# Fitting an antibody to a charged surface on inorganic diphosphatase

This site on inorganic diphosphatase poses a problem of mixed chemistry. Acidic and basic side chains lie close together among exposed rings, so a charge that attracts one neighbour may repel the next.

Target sequence: MENNTSQIDKYATQFIGKEVEIKIDRPLHSKHPKHGFVYEVNYGFVPDTKAPDGEEIDAYLLGVDMPVDTYKGKCIAVIHRLNDTDDKLIIVPTSSEDINDEEIKKATYFQEQFFISEIIRKTVE

Starting antibody Fv: VH: QVQLVQSGAEVKKPGSSVKVSCKASGYTFYSLGIHWVRQAPGQGLEWMGEIVLAYGSLDYNQRFKGRVTITADESTSTAYMELSSLRSEDTAVYYCARDVKEDIPAMGIWGQGTLVTVSS VL: DIVMTQTPLSLSVTPGQPASISCRSSQSLTFEYGLILLHWYLQKPGQSPQLLIYEASNRASGVPDRFSGSGSGTDFTLKISRVEAEDVGVYYCMQSRESPRTFGQGTKLEIK

Folding the sequences together gives this model.
């Protein structure tokens, strides 16, 4: 599979390695208001950012076992969807920086199962 | 820039069908709901239905009693709405619209509208 | 179907003055965790609708902070703190709590 890096990839991957504050708008255990699946992690966005579609960048918060409203953590990866233009940040607590790709896949499967995705670990220049 | 560009205006006779297209440019709509909404002259907005490709979901306003068919072609990023058995009261501007985000069920991006005139 | 009722159906406002539009639903629009599935749109003359407020109180991208939404349950309000000439158009509330999605009748805002 050929990965043609786009402006979208650079836009999201620039956060890898950085501390990022996110706002949670779909807390752990909440249901998607249209599709009905349950969020198995806290899910939200990075305030004051802009993806190519004009909306704030989405993020998964892994390693936090309770619903939260906001969180400041480290971005360790980006989920890049090959059949969609929507990239997602993977944010973790400092104590969970060593979460591997299989753990990321498992934690995000509740939503990512509907897409063809890959995990990106390095910043794109 | 994400844009939804619709096909041009049409004039139809009662009893016929119309198929309006809605092409997304600059963004795919695989994960996002694509809606159809119509507006009769001087009237308000009426939701007709929604398709979401990623989840295989298709939802129709039953007011149209099976006259509306919504489809999409992922390879061309184009959605379609077909309305059959046209009547004069189906004269309206037909809009396509896309949800803001996959988890926000609010129509944030709208096409320019397609005027469909049904006249005897 | 959830019926959405707007009041007033029209209003005429002097520039710089506030405006308030009410929307009432026939059923609660509250979903889990306090999520409110009520949205506001503006259709400027000759244009497609544009999203102003989503989920009762969140401003859509690019919407000025003079627009605010509030309410819960079945009663919702859109406020414009200082009306400007560019705010002319028809305002609609819309619910996404149940299928079919339904709009209010619209409120036409004009400048005096």
């Amino acid at each position: 599979m050929e990965n043609n890096t786009s402006q979208i990839d650079k836009y999201a991957t620039q956060f890898i390695g950085k501390e990022v504050e996110i706002k949670i708008d779909r807390p752990l255990h909440s249901k998607h208001p249209k599709h009905g699946f349950v969020y198995e992690v806290n899910y939200g966005f990075v305030p004051d950012t802009k993806a190519p579609d004009g909306e704030e960048i989405d993020a998964y918060l892994l390693g936090v076992d309770m619903p939260v409203d906001t969180y400041k953590g480290k971005c360790i990866a980006v989920i890049h969807r090959l059949n969609d233009t929507d990239d997602k940040l993977i944010i973790v607590p400092t104590s969970s920086e060593d979460i591997n790709d299989e753990e990321i896949k498992k934690a995000t499967y509740f939503q990512e199962q509907f897409f063809i995705s890959e995990i990106i670990r390095k910043t794109v220049e | 820039q994400v844009q939804l560009v619709q096909s041009g205006a049409e004039v139809k006779k009662p009893g016929s069908s119309v198929k309006v297209s809605c092409k997304a440019s600059g963004y795919t709509f695989y994960s996002l709901g694509i809606h159809w909404v119509r507006q009769a002259p001087g009237q308000g907005l009426e939701w007709m239905g929604e398709i979401v490709l990623a989840y295989g979901s298709l939802d129709y306003n039953q007011r149209f009693k099976g006259r509306v068919t919504i489809t999409a072609d992922e390879s061309t990023s184009t959605a379609y709405m077909e309305l059959s058995s046209l009547r004069s009261e189906d004269t309206a501007v037909y809009y396509c619209a896309r949800d803001v985000k996959e988890d926000i069920p609010a129509m944030g991006i709208w096409g320019q509208g397609t005027l469909v005139t049904v006249s005897s | 179907d959830i019926v959405m009722t707007q009041t007033p159906l029209s209003l005429s406002v002097t520039p710089g003055q506030p405006a308030s539009i009410s929307c009432r639903s026939s059923q609660s629009l509250t979903f889990e965790y306090g999520l409110i599935l009520l949205h506001w749109y503006l259709q400027k003359p000759g244009q497609s609708p544009q999203l102003l407020i989503y989920e009762a109180s969140n401003r859509a991208s690019g919407v000025p902070d003079r627009f605010s939404g509030s309410g819960s349950g079945t009663d919702f309000t859109l406020k414009i703190s200082r009306v400007e000439a560019e705010d002319v158009g028809v305002y609609y509330c819309m619910q996404s709590r149940e299928s079919p999605r339904t709009f209010g009748q619209g409120t036409k805002l004009e400048i005096k």

Everything said here about structures, contacts and binding is computed rather than measured. Numbering is sequential along each chain. Antibody residues are marked heavy or light, and all others belong to the target. Each candidate is compared with the parent sequence, the best design so far, and its mutations are kept only if it ranks better.

## 1. What does heavy E50F + heavy D99E do?

Prediction: The candidate ranks worse. Both original acids form salt bridges with the target's Lys34. Heavy Glu99 preserves its bridge, but heavy Phe50 can only rest against the lysine. The missing charge at heavy position 50 is the likelier cause.

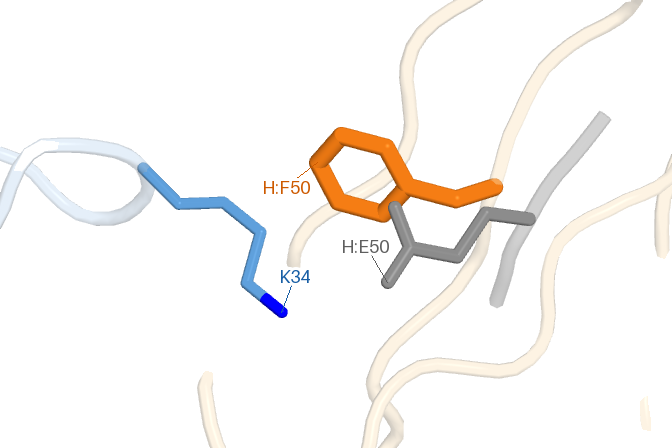
Heavy E50F beside Lys34, with the old side chain in gray, the new in orange and the target in blue. Dashes in these pictures mark polar contacts in a single prediction; the text goes by what most predictions agree on, which may be fewer bonds.

## 2. How does heavy V52H + light Y33K fare?

Prediction: The pair is expected to hurt. Light Tyr33 lies across the target's Pro27, His29 and Ser30, whereas lysine reaches only Ser30. Heavy His52 touches His35 as the valine does, so suspicion falls mainly on the loss of the broad aromatic ring.

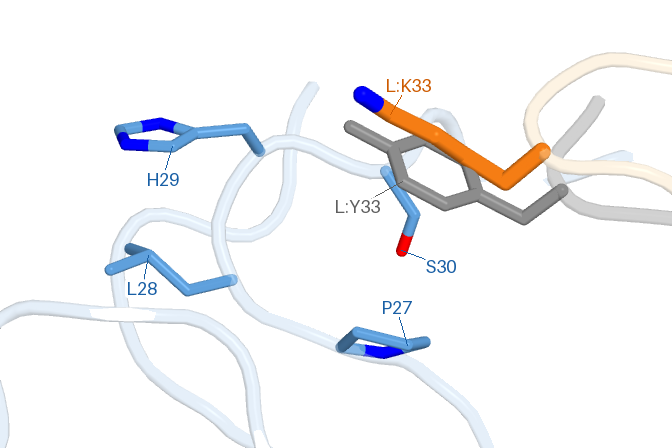
Light Y33K with target Pro27, Leu28, His29 and Ser30.

## 3. What follows from heavy V100N + heavy E102H?

Prediction: This is a predicted loss. Heavy Glu102 forms salt bridges with Arg81 and Lys88, while histidine instead meets Phe45, Glu56 and Asp58. Heavy Asn100 only grazes the target's Glu55, against which the valine rests. The new contacts apparently cannot make up for those given up.

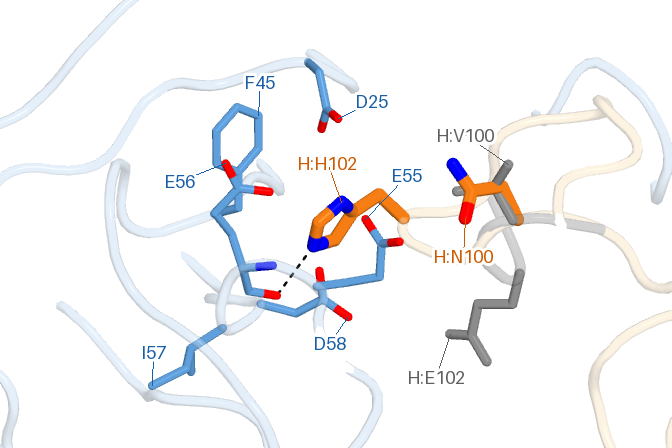
Heavy E102H + heavy V100N near target Phe45, Glu55, Glu56 and Asp58, with the old binder laid onto the new pose.

## 4. What about heavy Y30N + heavy G33D + heavy E50Q + heavy E102T?

Prediction: The set is expected to reduce affinity. Heavy Asp33 gains a salt bridge to Lys34, but heavy Gln50 lets go of that lysine. Heavy Thr102, short and neutral, lacks the bridges to Arg81 and Lys88, and heavy Asn30 loses Phe115. Any of these losses could contribute.

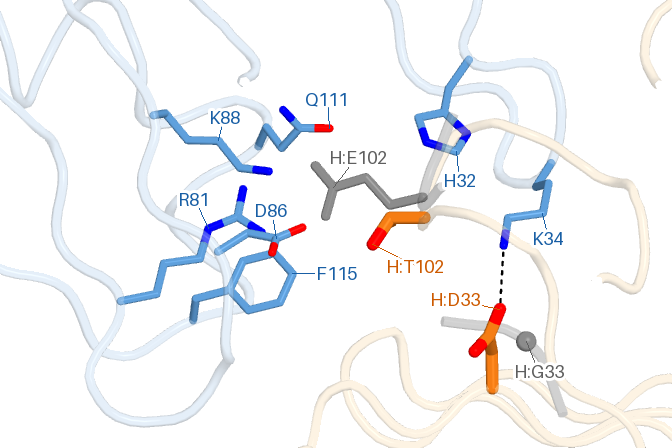
Heavy E102T + heavy G33D with target Lys34, Arg81 and Lys88.

## 5. How does heavy S57T + heavy I104L + light F31H + light E32R rank?

Prediction: It ranks far worse. The antibody cannot be placed reliably on the target, so its new contacts are unknown. In the parent sequence, both heavy positions are peripheral, while light Phe31 lies against Lys31 and Pro33 and light Glu32 hydrogen-bonds to the Lys31 backbone. A more polar ring and a positive charge beside that lysine may both be unwelcome.

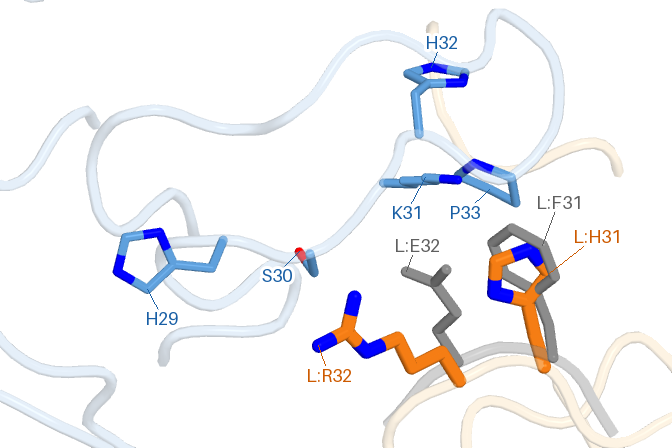
Light E32R + light F31H near target Lys31 and Pro33, with the variant laid onto the earlier design's pose.

## 6. What is the effect of heavy D99E + light R101A?

Prediction: The ranking is essentially unchanged, and the parent sequence stays. Heavy Glu99 still bridges to Lys34, and light Ala101 removes a positive charge near that lysine. Unless their effects cancel, both mutations are tolerated, which points again to heavy E50F in candidate 1.

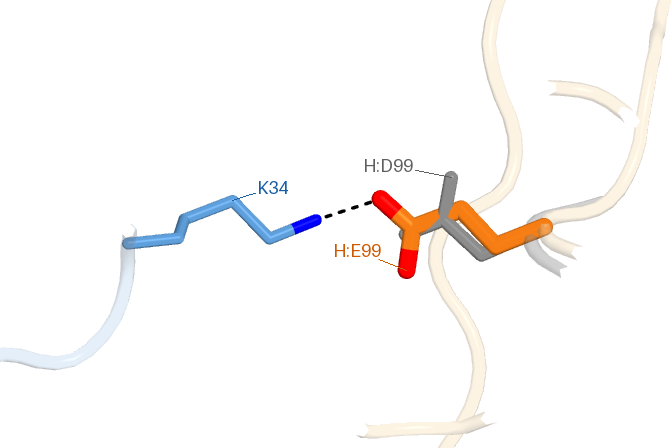
Heavy D99E beside target Lys34.

## 7. What does heavy D103S do?

Prediction: It is expected to help, and it joins the parent sequence. Heavy Asp103 forms a salt bridge with Arg26 but also sits near the negative Asp25. Serine gives up the bridge while keeping close contact with Arg26 and a hydrogen bond to it from its own backbone. Heavy Arg98 also gains a hydrogen bond to the Asp53 backbone, though heavy Lys101 loses its bond to the Glu56 backbone. Relief of repulsion plausibly outweighs the lost attraction.

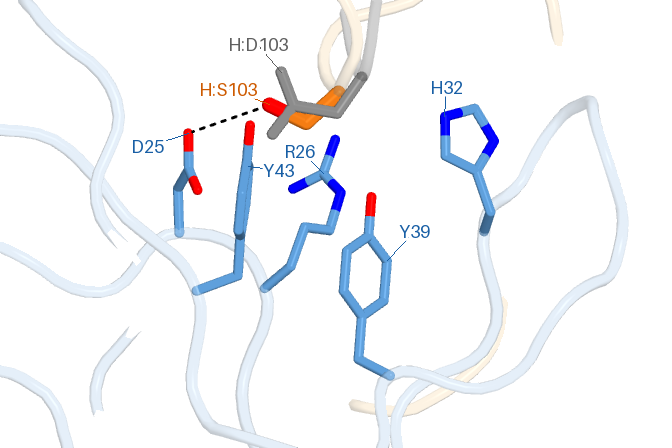
Heavy D103S with target Asp25 and Arg26.

## 8. How does heavy S31Y + heavy E50W compare?

Prediction: The result is a large predicted loss. Heavy Tyr31 touches Asp84 and Phe115 but lacks the serine's hydrogen bond to Asp84. Heavy Trp50 leans on Lys34 and His35 with no charge to offer the lysine. Bulk seems a poor substitute for these polar interactions.

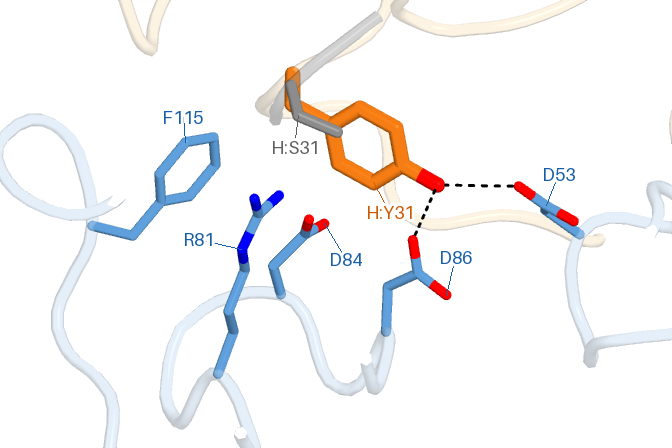
Heavy S31Y near target Asp84 and Phe115.

## 9. What comes of heavy Y27R + heavy T28K + heavy A54I + heavy Y55N?

Prediction: This candidate ranks far worse. Heavy Lys28 gains salt bridges to Asp53 and Asp86, heavy Ile54 reaches Phe114, and heavy Arg27 stays on Thr85. However, the fit of heavy Tyr55 against His35, Phe37 and Phe114 all but vanishes with asparagine, and heavy Tyr30 loses Asn83 and Phe115. The lost aromatic packing probably dominates.

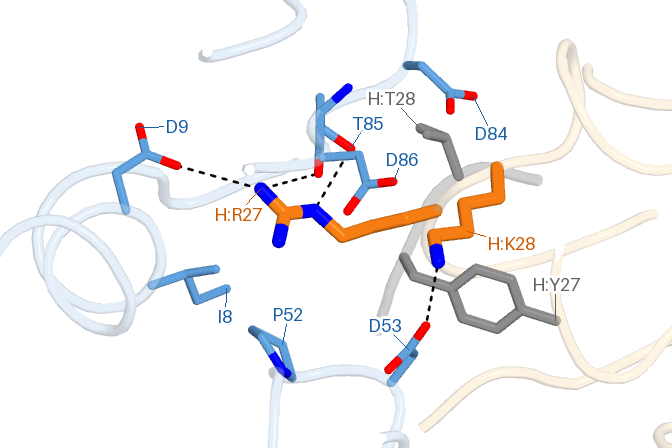
Heavy Y27R + heavy T28K with target Asp53, Thr85 and Asp86.

## 10. How does heavy S31Y + heavy E102Y fare?

Prediction: The pair is expected to reduce affinity sharply. Heavy Tyr102 nestles among His32, His35, Phe37, Gln111 and Phe115 but forfeits the bridges to Arg81 and Lys88. Heavy Tyr31 hydrogen-bonds to Asn83 instead of Asp84, and neighbouring heavy Tyr30 loses its contacts. Extensive packing does not appear to compensate.

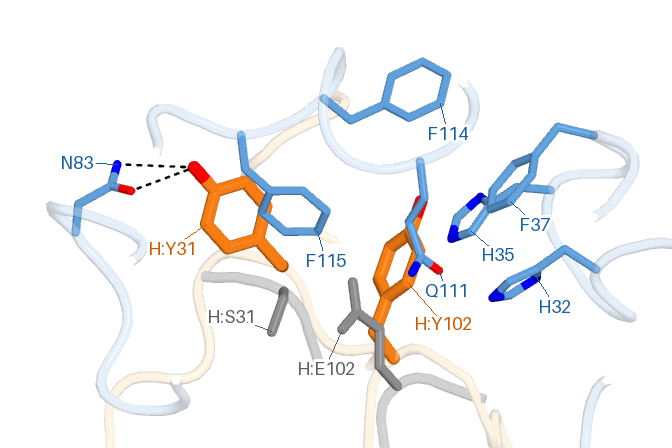
Heavy E102Y + heavy S31Y among target His32, His35, Phe37, Asn83 and Phe115.

## 11. What follows from heavy L32K + light Y33F?

Prediction: This is a predicted gain, and both mutations carry forward. Heavy Leu32 has no lasting partner on the target, whereas lysine forms salt bridges with Asp53 and Asp86. Light Phe33 loses the tyrosine's hydrogen bond to the His29 backbone but lies along Pro27, His29 and Ser30. The new charge pairing is the likelier source, although neither mutation is tested alone.

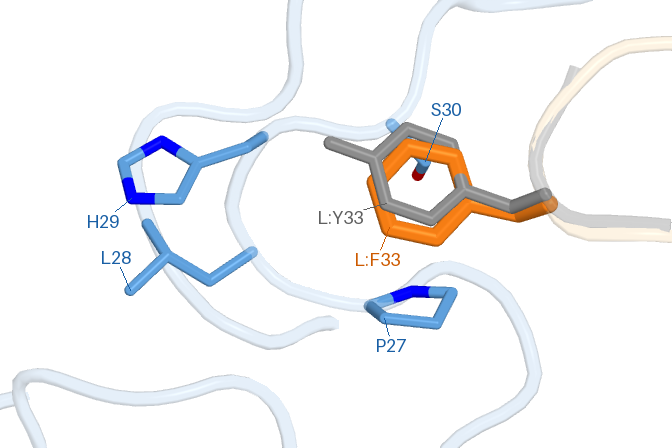
Light Y33F with target Pro27, Leu28, His29 and Ser30.

## 12. What about heavy Y30L + heavy V100L + light E32S + light R101K?

Prediction: The set is expected to enhance affinity and enters the parent sequence. Heavy Leu30 retains Asn83 and Phe115, and heavy Leu100 retains the target's Glu55. Light Ser32 adds a hydrogen bond to the Lys31 backbone, which the glutamate no longer makes at this stage. Light Lys101, unlike the arginine, stays clear of Lys34. These modest shifts do not single out a cause.

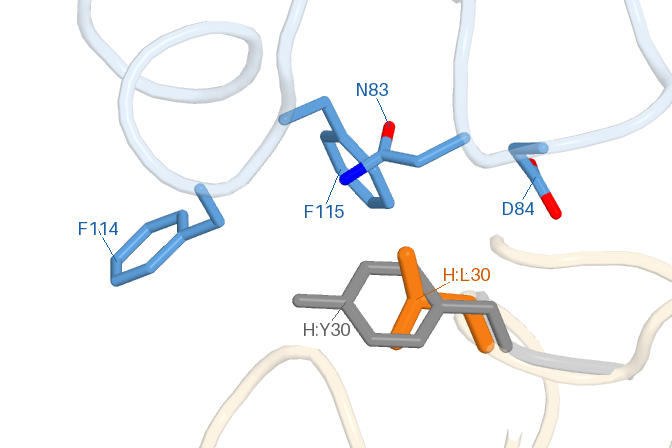
Heavy Y30L near target Asn83 and Phe115.

## 13. How does heavy L30M + heavy Y55P + heavy L100N + heavy K101G rank?

Prediction: It ranks worse. Heavy Met30 trades Phe115 for Asp84, heavy Pro55 misses Phe37, and heavy Asn100 scarcely reaches the target's Glu55. Heavy Gly101 bonds to that glutamate through its own backbone but lacks the lysine's salt bridge to Asp58. Thinner packing and lost charge pairing may share the blame.

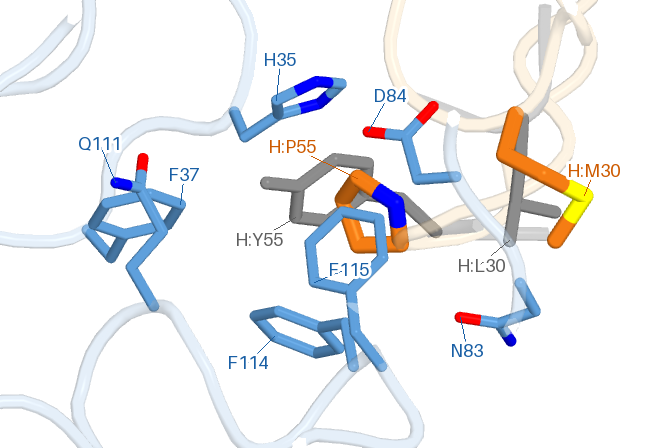
Heavy Y55P + heavy L30M with target His35, Phe37, Asn83 and Phe114.

## 14. What is the effect of heavy K32I + light F31N?

Prediction: These mutations are expected to hurt badly. Heavy Ile32 cannot pair with Asp53 or Asp86, and light Asn31 loses the ring's hold on Lys31, His32 and Pro33. Neither new side chain keeps a stable contact, so each chain seems to lose an anchor.

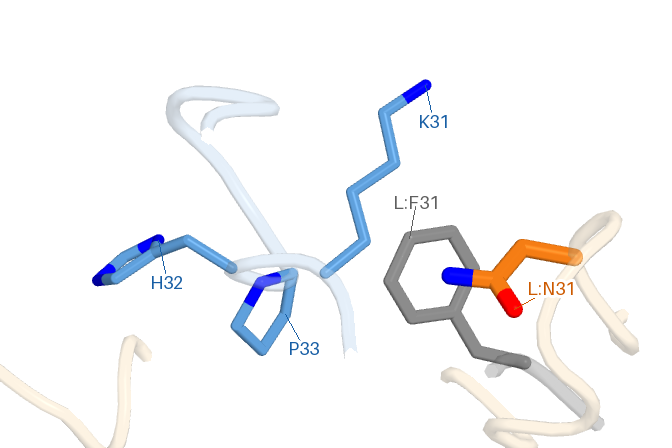
Light F31N with target Lys31, His32 and Pro33.

## 15. What comes of heavy Y27H + heavy S31M + heavy Y55L + heavy E102Q?

Prediction: The combination is a predicted loss. Heavy Gln102 hydrogen-bonds to Arg81 and Gln111 but forms no salt bridges, suggesting that glutamate's shape without its charge is not enough. Other causes are possible: heavy Met31 exchanges the Asp84 hydrogen bond for contacts with His35 and Phe114, heavy Leu55 loses Phe37, and heavy His27 loses Asp53 and only brushes Thr85.

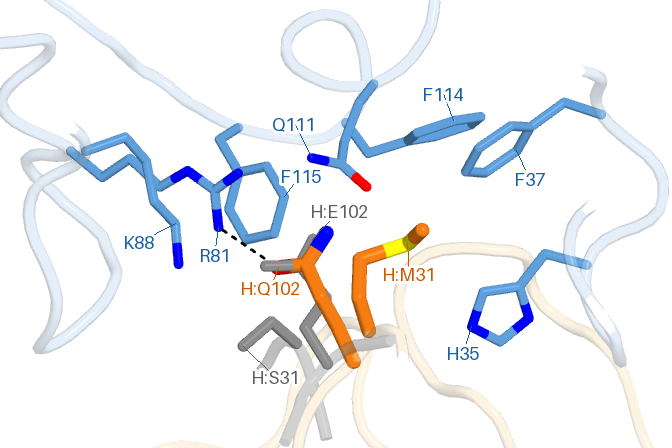
Heavy E102Q + heavy S31M near target His35, Arg81, Lys88 and Gln111.

## Which design ranks best overall?

Candidate 12 leads, ranking far better than the start with a confidently modelled interface. It carries heavy Y30L + heavy L32K + heavy V100L + heavy D103S + light E32S + light Y33F + light R101K.

Final sequence: VH: QVQLVQSGAEVKKPGSSVKVSCKASGYTFLSKGIHWVRQAPGQGLEWMGEIVLAYGSLDYNQRFKGRVTITADESTSTAYMELSSLRSEDTAVYYCARDLKESIPAMGIWGQGTLVTVSS VL: DIVMTQTPLSLSVTPGQPASISCRSSQSLTFSFGLILLHWYLQKPGQSPQLLIYEASNRASGVPDRFSGSGSGTDFTLKISRVEAEDVGVYYCMQSRESPKTFGQGTKLEIK

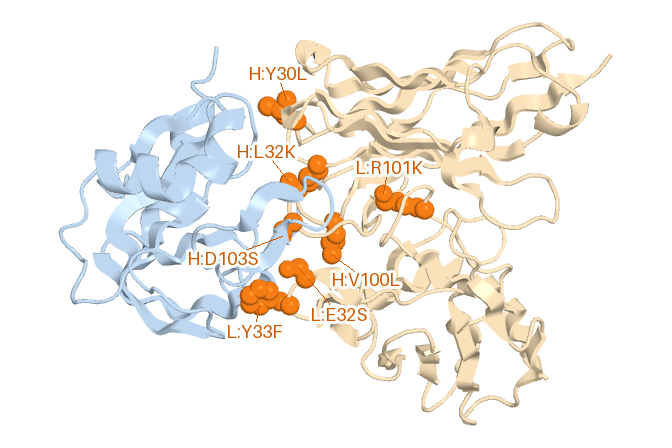
The whole final complex, with the target pale blue, the binder pale orange and side chains that differ from the start as orange spheres.

## What does this target want from a binder?

The predictions favor charges matched to their surroundings: acids at heavy 50 and 99 for Lys34, glutamate at heavy 102 for Arg81 and Lys88, lysine at heavy 32 for Asp53 and Asp86, and lysine at heavy 101 for Asp58. At heavy 103, near both Asp25 and Arg26, neutral serine is preferred to aspartate. Only that preference is tested alone, and the rest are inferred from combinations.

They also favor aromatic rings at heavy 55 against His35, Phe37 and Phe114, at light 31 against Lys31 through Pro33, and at light 33 against Pro27, His29 and Ser30. Leucine fits heavy 30 and 100, while serine supplies hydrogen bonds at heavy 31 and light 32.

The predictions argue against neutralizing heavy 50 or 102, enlarging heavy 31, putting asparagine at heavy 100, or exchanging those rings for smaller or charged side chains. Candidates that do so rank worse even when they add contacts elsewhere.